Client: The target is an acetyltransferase of the GNAT family, from Actinomycetota.

Target sequence: MELNQVDPESPDARRCLAAYVCELNRRAPRRGFDPRQGATAEPHEVRPPHGAFVVAYLDGEAVGCGAVKHHPQHVSDIKRMWVAEAARGQGLGRRLLAHLEDLAREHGSTHVRLETNDVLREAIALYRSAGYLEVDRFNAEPFADRWFAKPLDPPPLAAIVPEP

Starting minibinder: NKEIEKMKILIKIIKILIKMMKKLPVDSEEFEELLETLRMAIFAFMELLPNNKGVSDETLKEFDEAFKEYSELLDKYEEAKAKQ

Modelled complex:
Amino acid sequence: MELNQVDPESPDARRCLAAYVCELNRRAPRRGFDPRQGATAEPHEVRPPHGAFVVAYLDGEAVGCGAVKHHPQHVSDIKRMWVAEAARGQGLGRRLLAHLEDLAREHGSTHVRLETNDVLREAIALYRSAGYLEVDRFNAEPFADRWFAKPLDPPPLAAIVPEP
Amino acid sequence: NKEIEKMKILIKIIKILIKMMKKLPVDSEEFEELLETLRMAIFAFMELLPNNKGVSDETLKEFDEAFKEYSELLDKYEEAKAKQ
């Protein structure tokens, strides 16, 4: 499995974003999800140095994506997390999330925030298992209904031995 | 191949819906009904994108143009709703 930064308007990014928003619509067709969520609404926000768009590949096939957007005051948002159903159950979502968190650390962020929709139950389970805590709404995104946050850095607890 | 033909047909449907909607008051019931139908047609096209890398650049360009028009229609609809 490979993780590559790609342009958010590249063909693979567009295919992943289409799959992302189509999954939202399939799971709750009466919610009226906006297909524009499957396009790159603000591509500059997920390009260096403002952010990044990442695609996950298995055997040369794009099977997942996610984006990070950097804000002032050491906060980054992770958006557009998606993994193809056929690629689930292999830890790909966790590896993608960890990679986006590393990009946020490299930018200098101390906290990561997530917005998502409750129809994406697997993503919510992933975020909780990765140490995210649910928080109050921090933005006006019309199709998000769940918000999460996590502090970045400390090293893994096993690596922090409280010994002099 | 057959899915690529579906994609071409969907673009034609999307373009017809947009043309019809441009002739309607943005606050009409007919506009709202066509907007929902247009949304569904756009999703149907997008469902086919991940597995149909062989679709022509021309077809993708036509979809991108139609999608931009959809976005403009949706912006007008949302603006009109905000004034009510």
């Amino acid at each position: 499995m490979e993780l590559n930064q790609v342009d958010p308007e590249s063909p693979d990014a567009r295919r992943c974003l289409a799959a992302y928003v189509c999954e939202l619509n399939r799971r709750a067709p009466r919610r009226g999800f906006d297909p524009r969520q499957g396009a790159t609404a603000e591509p500059h926000e997920v390009r260096p140095p403002h952010g990044a768009f990442v695609v996950a590949y298995l055997d040369g096939e794009a099977v997942g994506c996610g984006a990070v957007k950097h804000h002032p005051q050491h906060v980054s948002d992770i958006k557009r997390m998606w993994v193809a159903e056929a690629a689930r159950g292999q830890g790909l979502g966790r590896r993608l999330l960890a990679h986006l968190e590393d990009l946020a650390r490299e930018h200098g962020s101390t906290h990561v925030r997530l917005e998502t929709n409750d129809v994406l139950r697997e993503a919510i389970a992933l975020y909780r298992s990765a140490g995210y805590l649910e928080v109050d709404r921090f933005n006006a995104e019309p199709f998000a209904d769940r918000w999460f946050a996590k502090p970045l850095d400390p090293p893994p607890l096993a690596a922090i031995v409280p010994e002099p | 191949n057959k899915e690529i033909e579906k994609m071409k047909i969907l673009i034609k449907i999307i373009k017809i819906l947009i043309k019809m909607m441009k002739k309607l008051p943005v606050d009409s019931e007919e506009f709202e009904e066509l907007l929902e139908t247009l949304r569904m047609a756009i999703f149907a096209f997008m469902e086919l994108l991940p597995n149909n890398k062989g679709v022509s650049d021309e077809t993708l360009k036509e979809f991108d143009e139609a999608f931009k028009e959809y976005s403009e229609l949706l912006d007008k609809y949302e603006e009109a709703k905000a004034k009510q």

Consultant: All the structures and binding outcomes here are computed rather than measured, so they may be mistaken.

Client: The first trial is N51→K in the binder. What happens?

Consultant: Predicted binding is essentially unchanged. Neither side chain keeps steady contact with the target from this spot in the binder's second helix. The neighbouring P50 picks up the target's R15, to no evident benefit. The starting design remains the parent, meaning the best design so far.

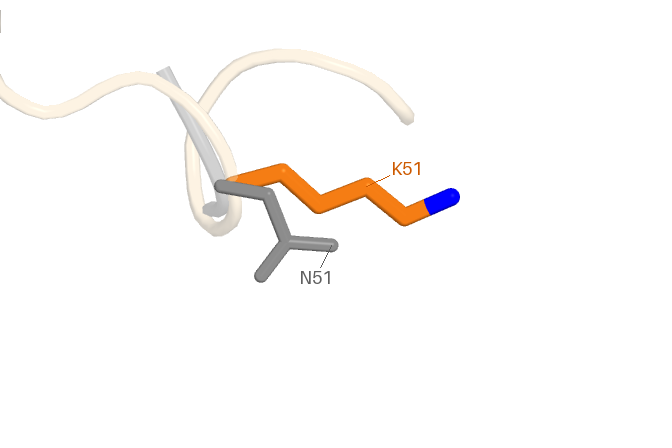
N51→K, with no target residue near enough to draw; close-ups show the old side chain in gray, the new in orange and target residues in blue. Dashes in these pictures mark polar contacts in a single prediction; the discussion ignores those that don't recur across predictions.

Client: What about L49→F, in the same helix?

Consultant: This replacement is predicted to improve binding. Leucine only grazes the target's R15 and A18, whereas phenylalanine lies against R14 and R15, and the binder's P50 also meets R15. Arginine offers an aromatic ring both a hydrocarbon stem and a flat charged group, which may explain the gain. F49 is carried forward.

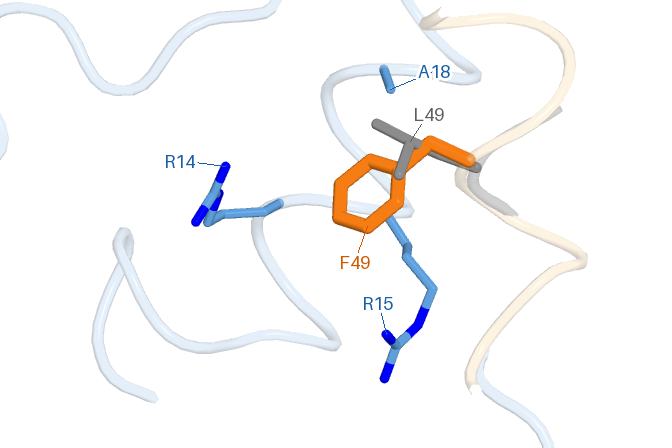
L49→F beside the target's R14, R15 and A18.

Client: Next door, how does P50→R fare?

Consultant: The prediction is that it improves binding. Proline rests on the target's R15 and A19; arginine keeps only A19 and brings its positive charge near that of R26. That hardly looks favorable, but elsewhere the binder's M46 gains contact with the target's P35, and its Y70 hydrogen-bonds to D34. Removing proline, which fits poorly in helices, may let the binder settle better. R50 joins the parent.

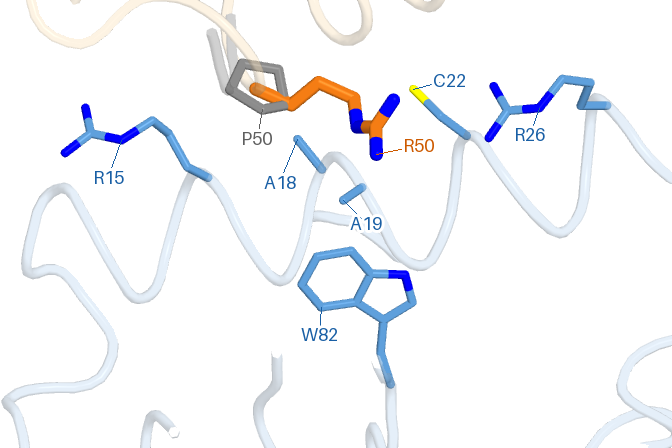
P50→R with target residues including R15, A19 and R26.

Client: And R50→I?

Consultant: It makes little difference to predicted binding. Isoleucine removes the like-charge pairing with the target's R26 and covers A18 and C22 as well as A19, while the backbone of the binder's F49 gains a hydrogen bond to R15. The contacts do not explain why this brings no gain. The parent keeps R50.

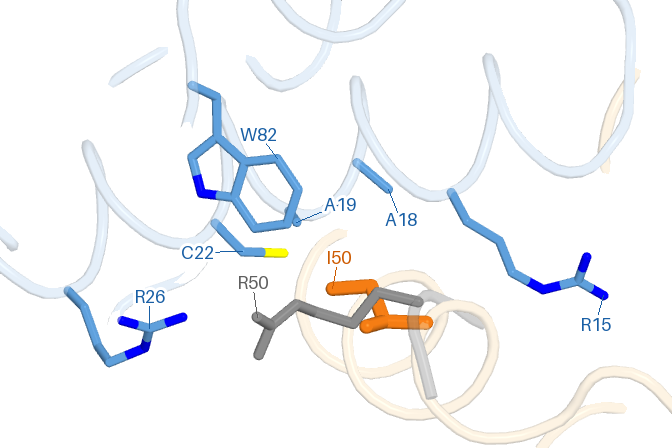
R50→I with target residues including A18, A19, C22 and R26.

Client: What comes of M46→Y + F49→Y?

Consultant: Together they are predicted to impair binding severely. In the parent, M46 sits on the target's A18 and P35, and F49 on R14 and R15. The variant binds in a different modelled position, near the target's C-terminus: Y46 hydrogen-bonds to the backbone of P155 and L157, and Y49 lies on L157, I160 and P162. The original site may not accommodate these larger, more polar side chains, though neither can be singled out. Both are dropped.

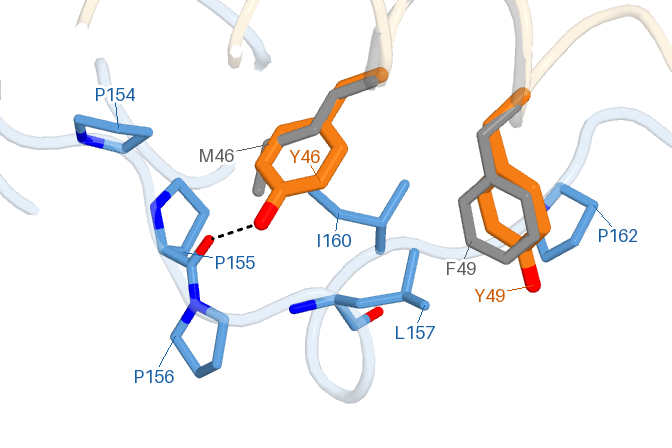
M46→Y + F49→Y, with the binders superimposed, near target residues including P155, L157, I160 and P162.

Client: How about F43→L + F67→Y?

Consultant: This pair is predicted to impair binding greatly. F43, in the second helix, spans the target's V21, C22, N25, F33 and P35; the smaller leucine no longer reaches C22 or F33. In the third helix, Y67 hydrogen-bonds to the backbone of the target's P35 and R36 but gives up phenylalanine's contact with A39. The binder's E47 also loses C22 and its salt bridge to R26. Poorer packing is a plausible cause, but this trial cannot apportion it. The parent stands.

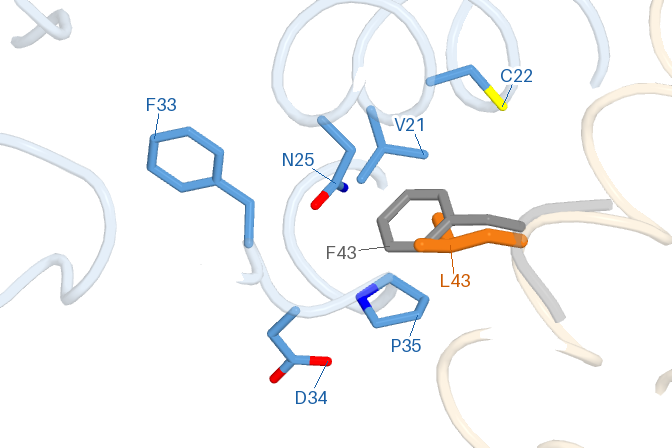
F43→L, from the paired replacement, among target residues including V21, C22, F33 and P35.

Client: What does R50→N do?

Consultant: It is predicted to impair binding. Asparagine touches the target's A18 and A19 and avoids the like charge at R26, and the backbone of the binder's F49 bonds to R15, much as with isoleucine. The contacts therefore give no clear reason. Perhaps a small polar amide with little liking for helices suits this alanine patch poorly. R50 stays.

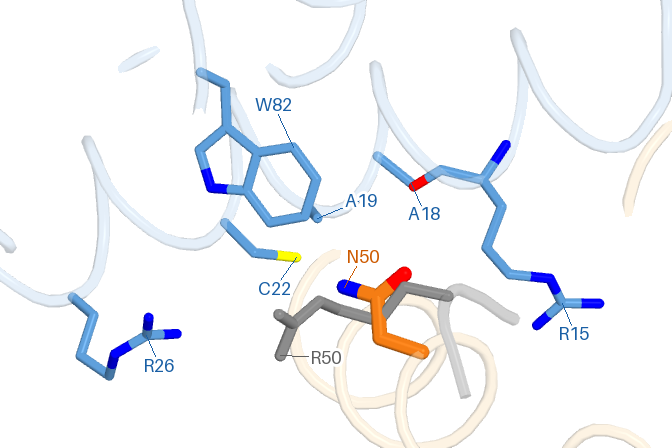
R50→N with target residues including A18, A19 and R26.

Client: And F67→Y on its own?

Consultant: Alone, it is predicted to impair binding, though less than with F43→L. Phenylalanine covers the target's P35, R36 and A39, while tyrosine holds only R36. New hydrogen bonds to R36, from Y67 and from the backbone of the binder's S71, apparently do not repay the lost nonpolar contact. F67 is retained.

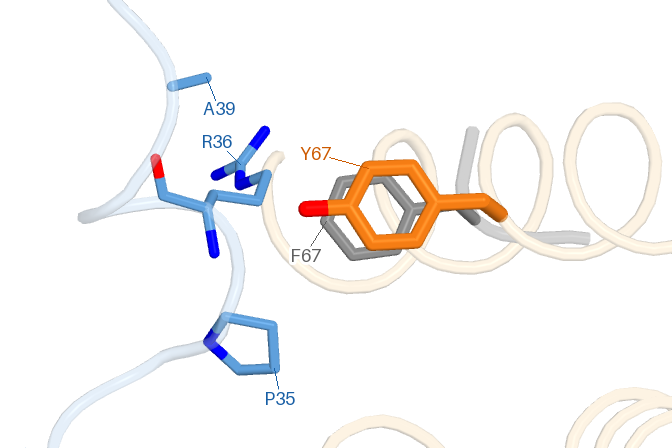
F67→Y facing the target's P35, R36 and A39.

Client: Back in the second helix, what about R39→W?

Consultant: Tryptophan here is predicted to impair binding. Arginine hydrogen-bonds to the target's N25 and the backbone of F33, and rests on G32 and P35. Tryptophan lies along the stretch from G32 to P35 but makes neither bond, and the binder's F43 loses touch with the target's F33. Broad ring contact seems a poor substitute for a long, flexible hydrogen-bond donor. The parent keeps R39.

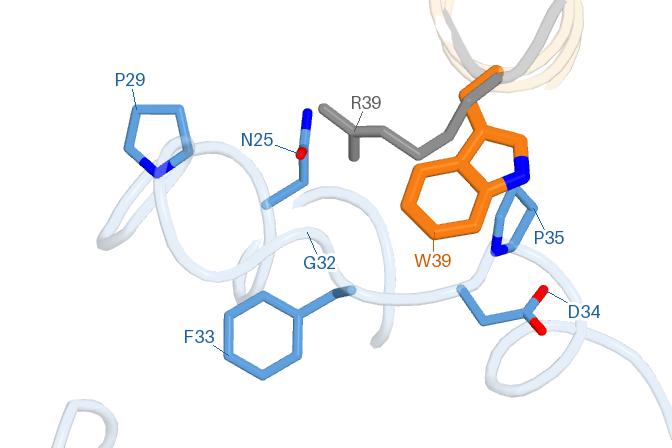
R39→W near target residues including N25, G32, F33 and P35.

Client: How does E47→K turn out?

Consultant: It is predicted to impair binding drastically. The binder's glutamate lies against the target's C22 and forms a salt bridge with R26. With lysine, no reliable bound arrangement emerges, so there are no new contacts to read. Turning attraction to R26 into repulsion is a reasonable suspect. E47 stays.

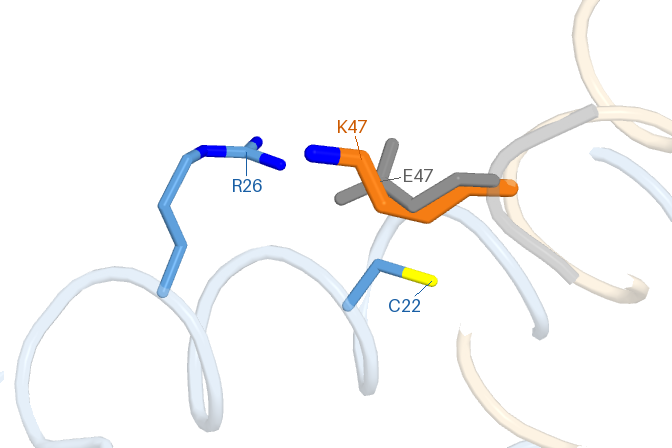
E47→K, superimposed on the parent, beside the target's C22 and R26.

Client: What about F49→W?

Consultant: The models predict that it impairs binding sharply. Tryptophan keeps phenylalanine's contacts with the target's R14 and R15 and adds A18, so the contacts alone do not account for the drop. With leucine barely reaching and tryptophan faring badly, I infer that this site is particular about size and shape. F49 remains.

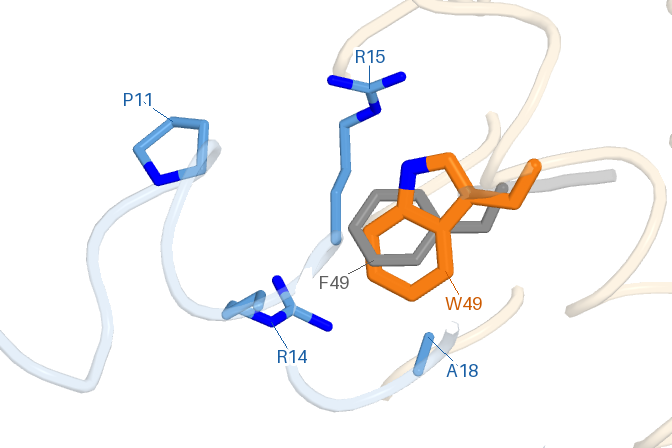
F49→W beside the target's P11, R14, R15 and A18.

Client: And R39→K + E47→A?

Consultant: The combination is predicted to impair binding heavily, and the binder has no dependable placement. Lysine keeps the charge but lacks the forked tip with which arginine can bond to the target's N25 and F33, while alanine cannot form a salt bridge with R26. Either loss could matter, and neither replacement is kept.

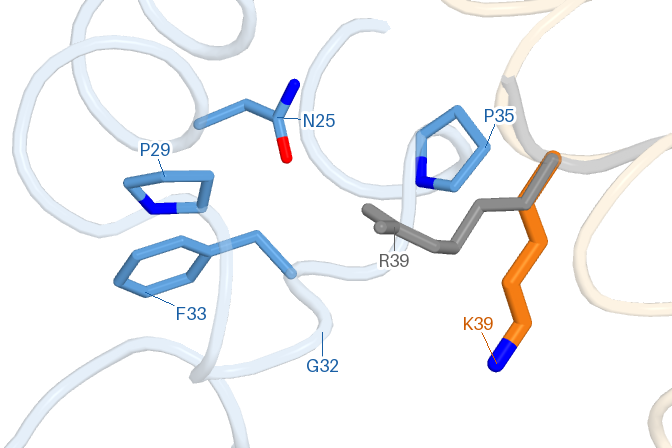
R39→K, from the paired replacement and superimposed on the parent, near target residues including N25, G32 and F33.

Client: What happens with E47→M?

Consultant: Methionine is predicted to impair binding by a wide margin, again leaving the complex uncertain. It could in principle cover the target's C22, but it cannot pair with R26. Since a neutral side chain fares badly, as lysine does, losing the negative charge seems enough to harm this parent. It keeps E47.

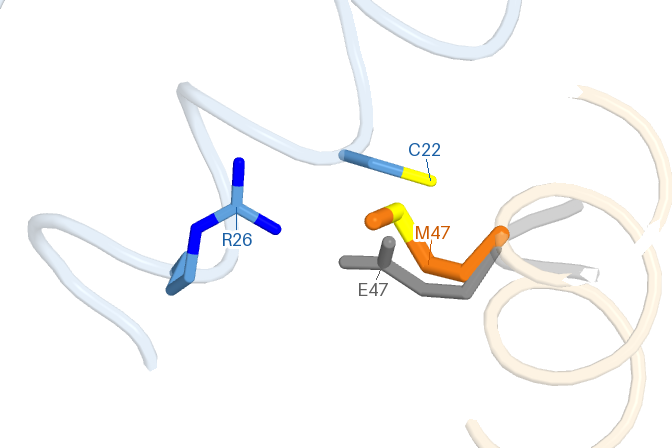
E47→M, superimposed on the parent, beside the target's C22 and R26.

Client: How does F67→W do?

Consultant: This one is predicted to impair binding. The larger ring stays on the target's P35 and R36 but, like tyrosine, misses A39. The binder's R39 also leaves the target's N25, G32 and F33 for a salt bridge with D34, which the binder's Y70 now presses against too. Phenylalanine appears to fit this spot better than either larger ring, and it stays.

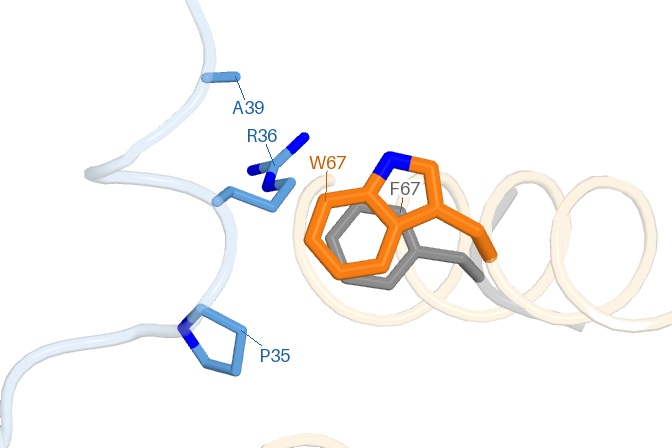
F67→W facing the target's P35, R36 and A39.

Client: What about R39→Q?

Consultant: Glutamine is predicted to impair binding severely, with no trustworthy model of the complex. It can donate hydrogen bonds, but it is shorter than arginine and uncharged, so it may fail to span the target's N25 and the backbone of F33. The parent is unchanged.

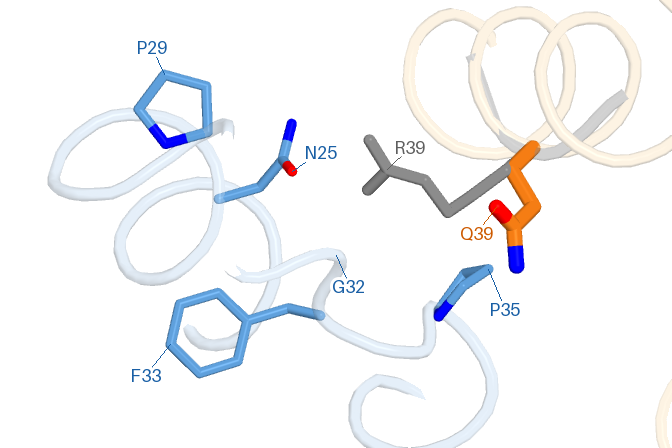
R39→Q, superimposed on the parent, near target residues including N25, G32 and F33.

Client: In the third helix, what does L74→G do?

Consultant: The replacement is predicted to impair binding. Leucine leans on the target's R36, which glycine scarcely reaches. The binder's S71 trades its side-chain hydrogen bond to R36 for a backbone one, and E78 loses its salt bridge to R36, although it also escapes the like charge of D34. Glycine probably leaves R36 less supported and may loosen the helix. It is not adopted.

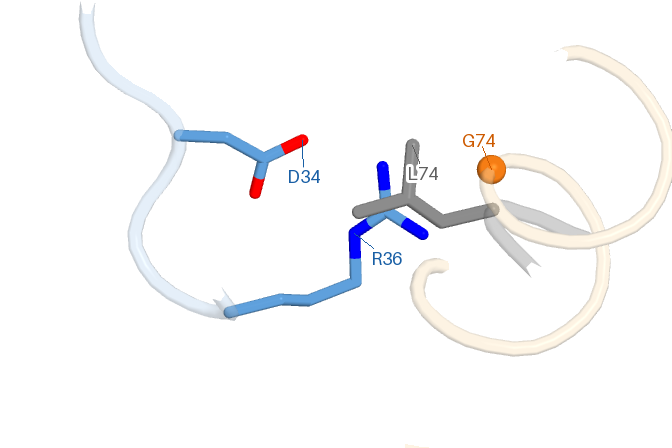
L74→G beside the target's D34 and R36.

Client: And R50→A + L74→Q?

Consultant: These are predicted to improve binding. Alanine sits on the target's A18 and A19 without placing a positive charge near R26, and glutamine keeps leucine's contact with R36. The binder's M46 gains the target's G38, although its R39 lets go of N25, G32 and F33. A compact, helix-friendly residue at 50 and a polar one beside R36 both make chemical sense, but neither is tested alone, so the credit is shared. Both enter the parent.

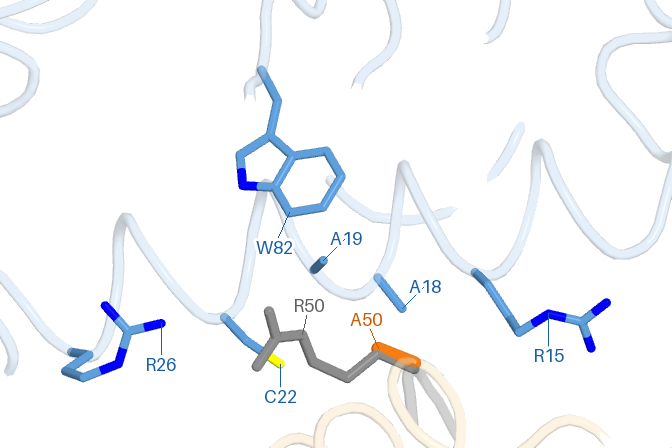
R50→A, from the paired replacement, with target residues including A18, A19 and R26.

Client: What about A50→G + D64→M?

Consultant: That pair is predicted to impair binding greatly. Glycine loses alanine's steady contact with the target's A18 and A19, and methionine cannot make the salt bridge that D64, in the third helix, forms with R14. The binder shifts to another arrangement, with M64 on the target's A18 and V21. A floppier helix, the missing charge or both could be responsible. Neither replacement is kept.

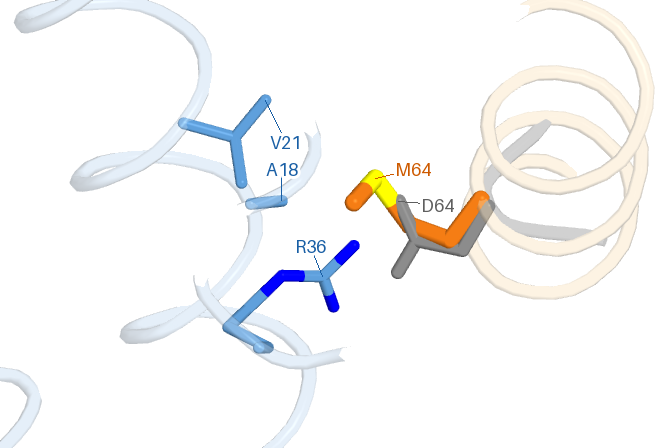
D64→M, from the paired replacement and with the binders superimposed, near the target's A18, V21 and R36.

Client: Which design is best overall?

Consultant: The one carrying L49→F + P50→A + L74→Q relative to the start. It is predicted to bind far better than the starting design, and its interface is modelled with confidence.

Final minibinder: NKEIEKMKILIKIIKILIKMMKKLPVDSEEFEELLETLRMAIFAFMELFANNKGVSDETLKEFDEAFKEYSELQDKYEEAKAKQ

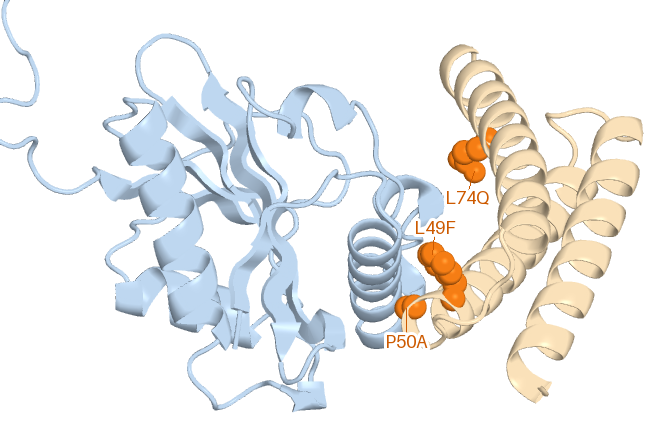
The whole final complex, with the target in pale blue, the binder in pale orange and side chains that differ from the start as orange spheres.

Client: So what does this target want from a binder?

Consultant: The predictions favor a nonpolar core around the target's P35, supplied by the binder's I42, F43, M46, F67 and Y70, with F43 and M46 also reaching the helix that carries V21. They favor phenylalanine specifically at 49, against the target's R14 and R15, and at 67, against P35, R36 and A39. At 50, alanine facing the target's A18 and A19 works in combination with glutamine at 74.

Around that core, the favored design answers the target's charges. The binder's D64 pairs with R14 and K53 with E61, while S71, Q74, D75 and E78 surround R36. Of these, only 64 and 74 are varied, so the rest are supported by modelled contacts alone. The binder's R39 and E47 are worth keeping, since every variant that replaces them is predicted to bind worse. The reason is uncertain, however, because the final model shows neither R39's hydrogen bonds nor E47's salt bridge.

The predictions argue against larger rings at 49 and 67, proline or asparagine at 50, and glycine at 74, and, less directly, against shrinking F43, enlarging M46 or removing D64's charge. Extra contacts alone are no guide: the predictions favor side chains that fit the site and leave the surrounding packing intact.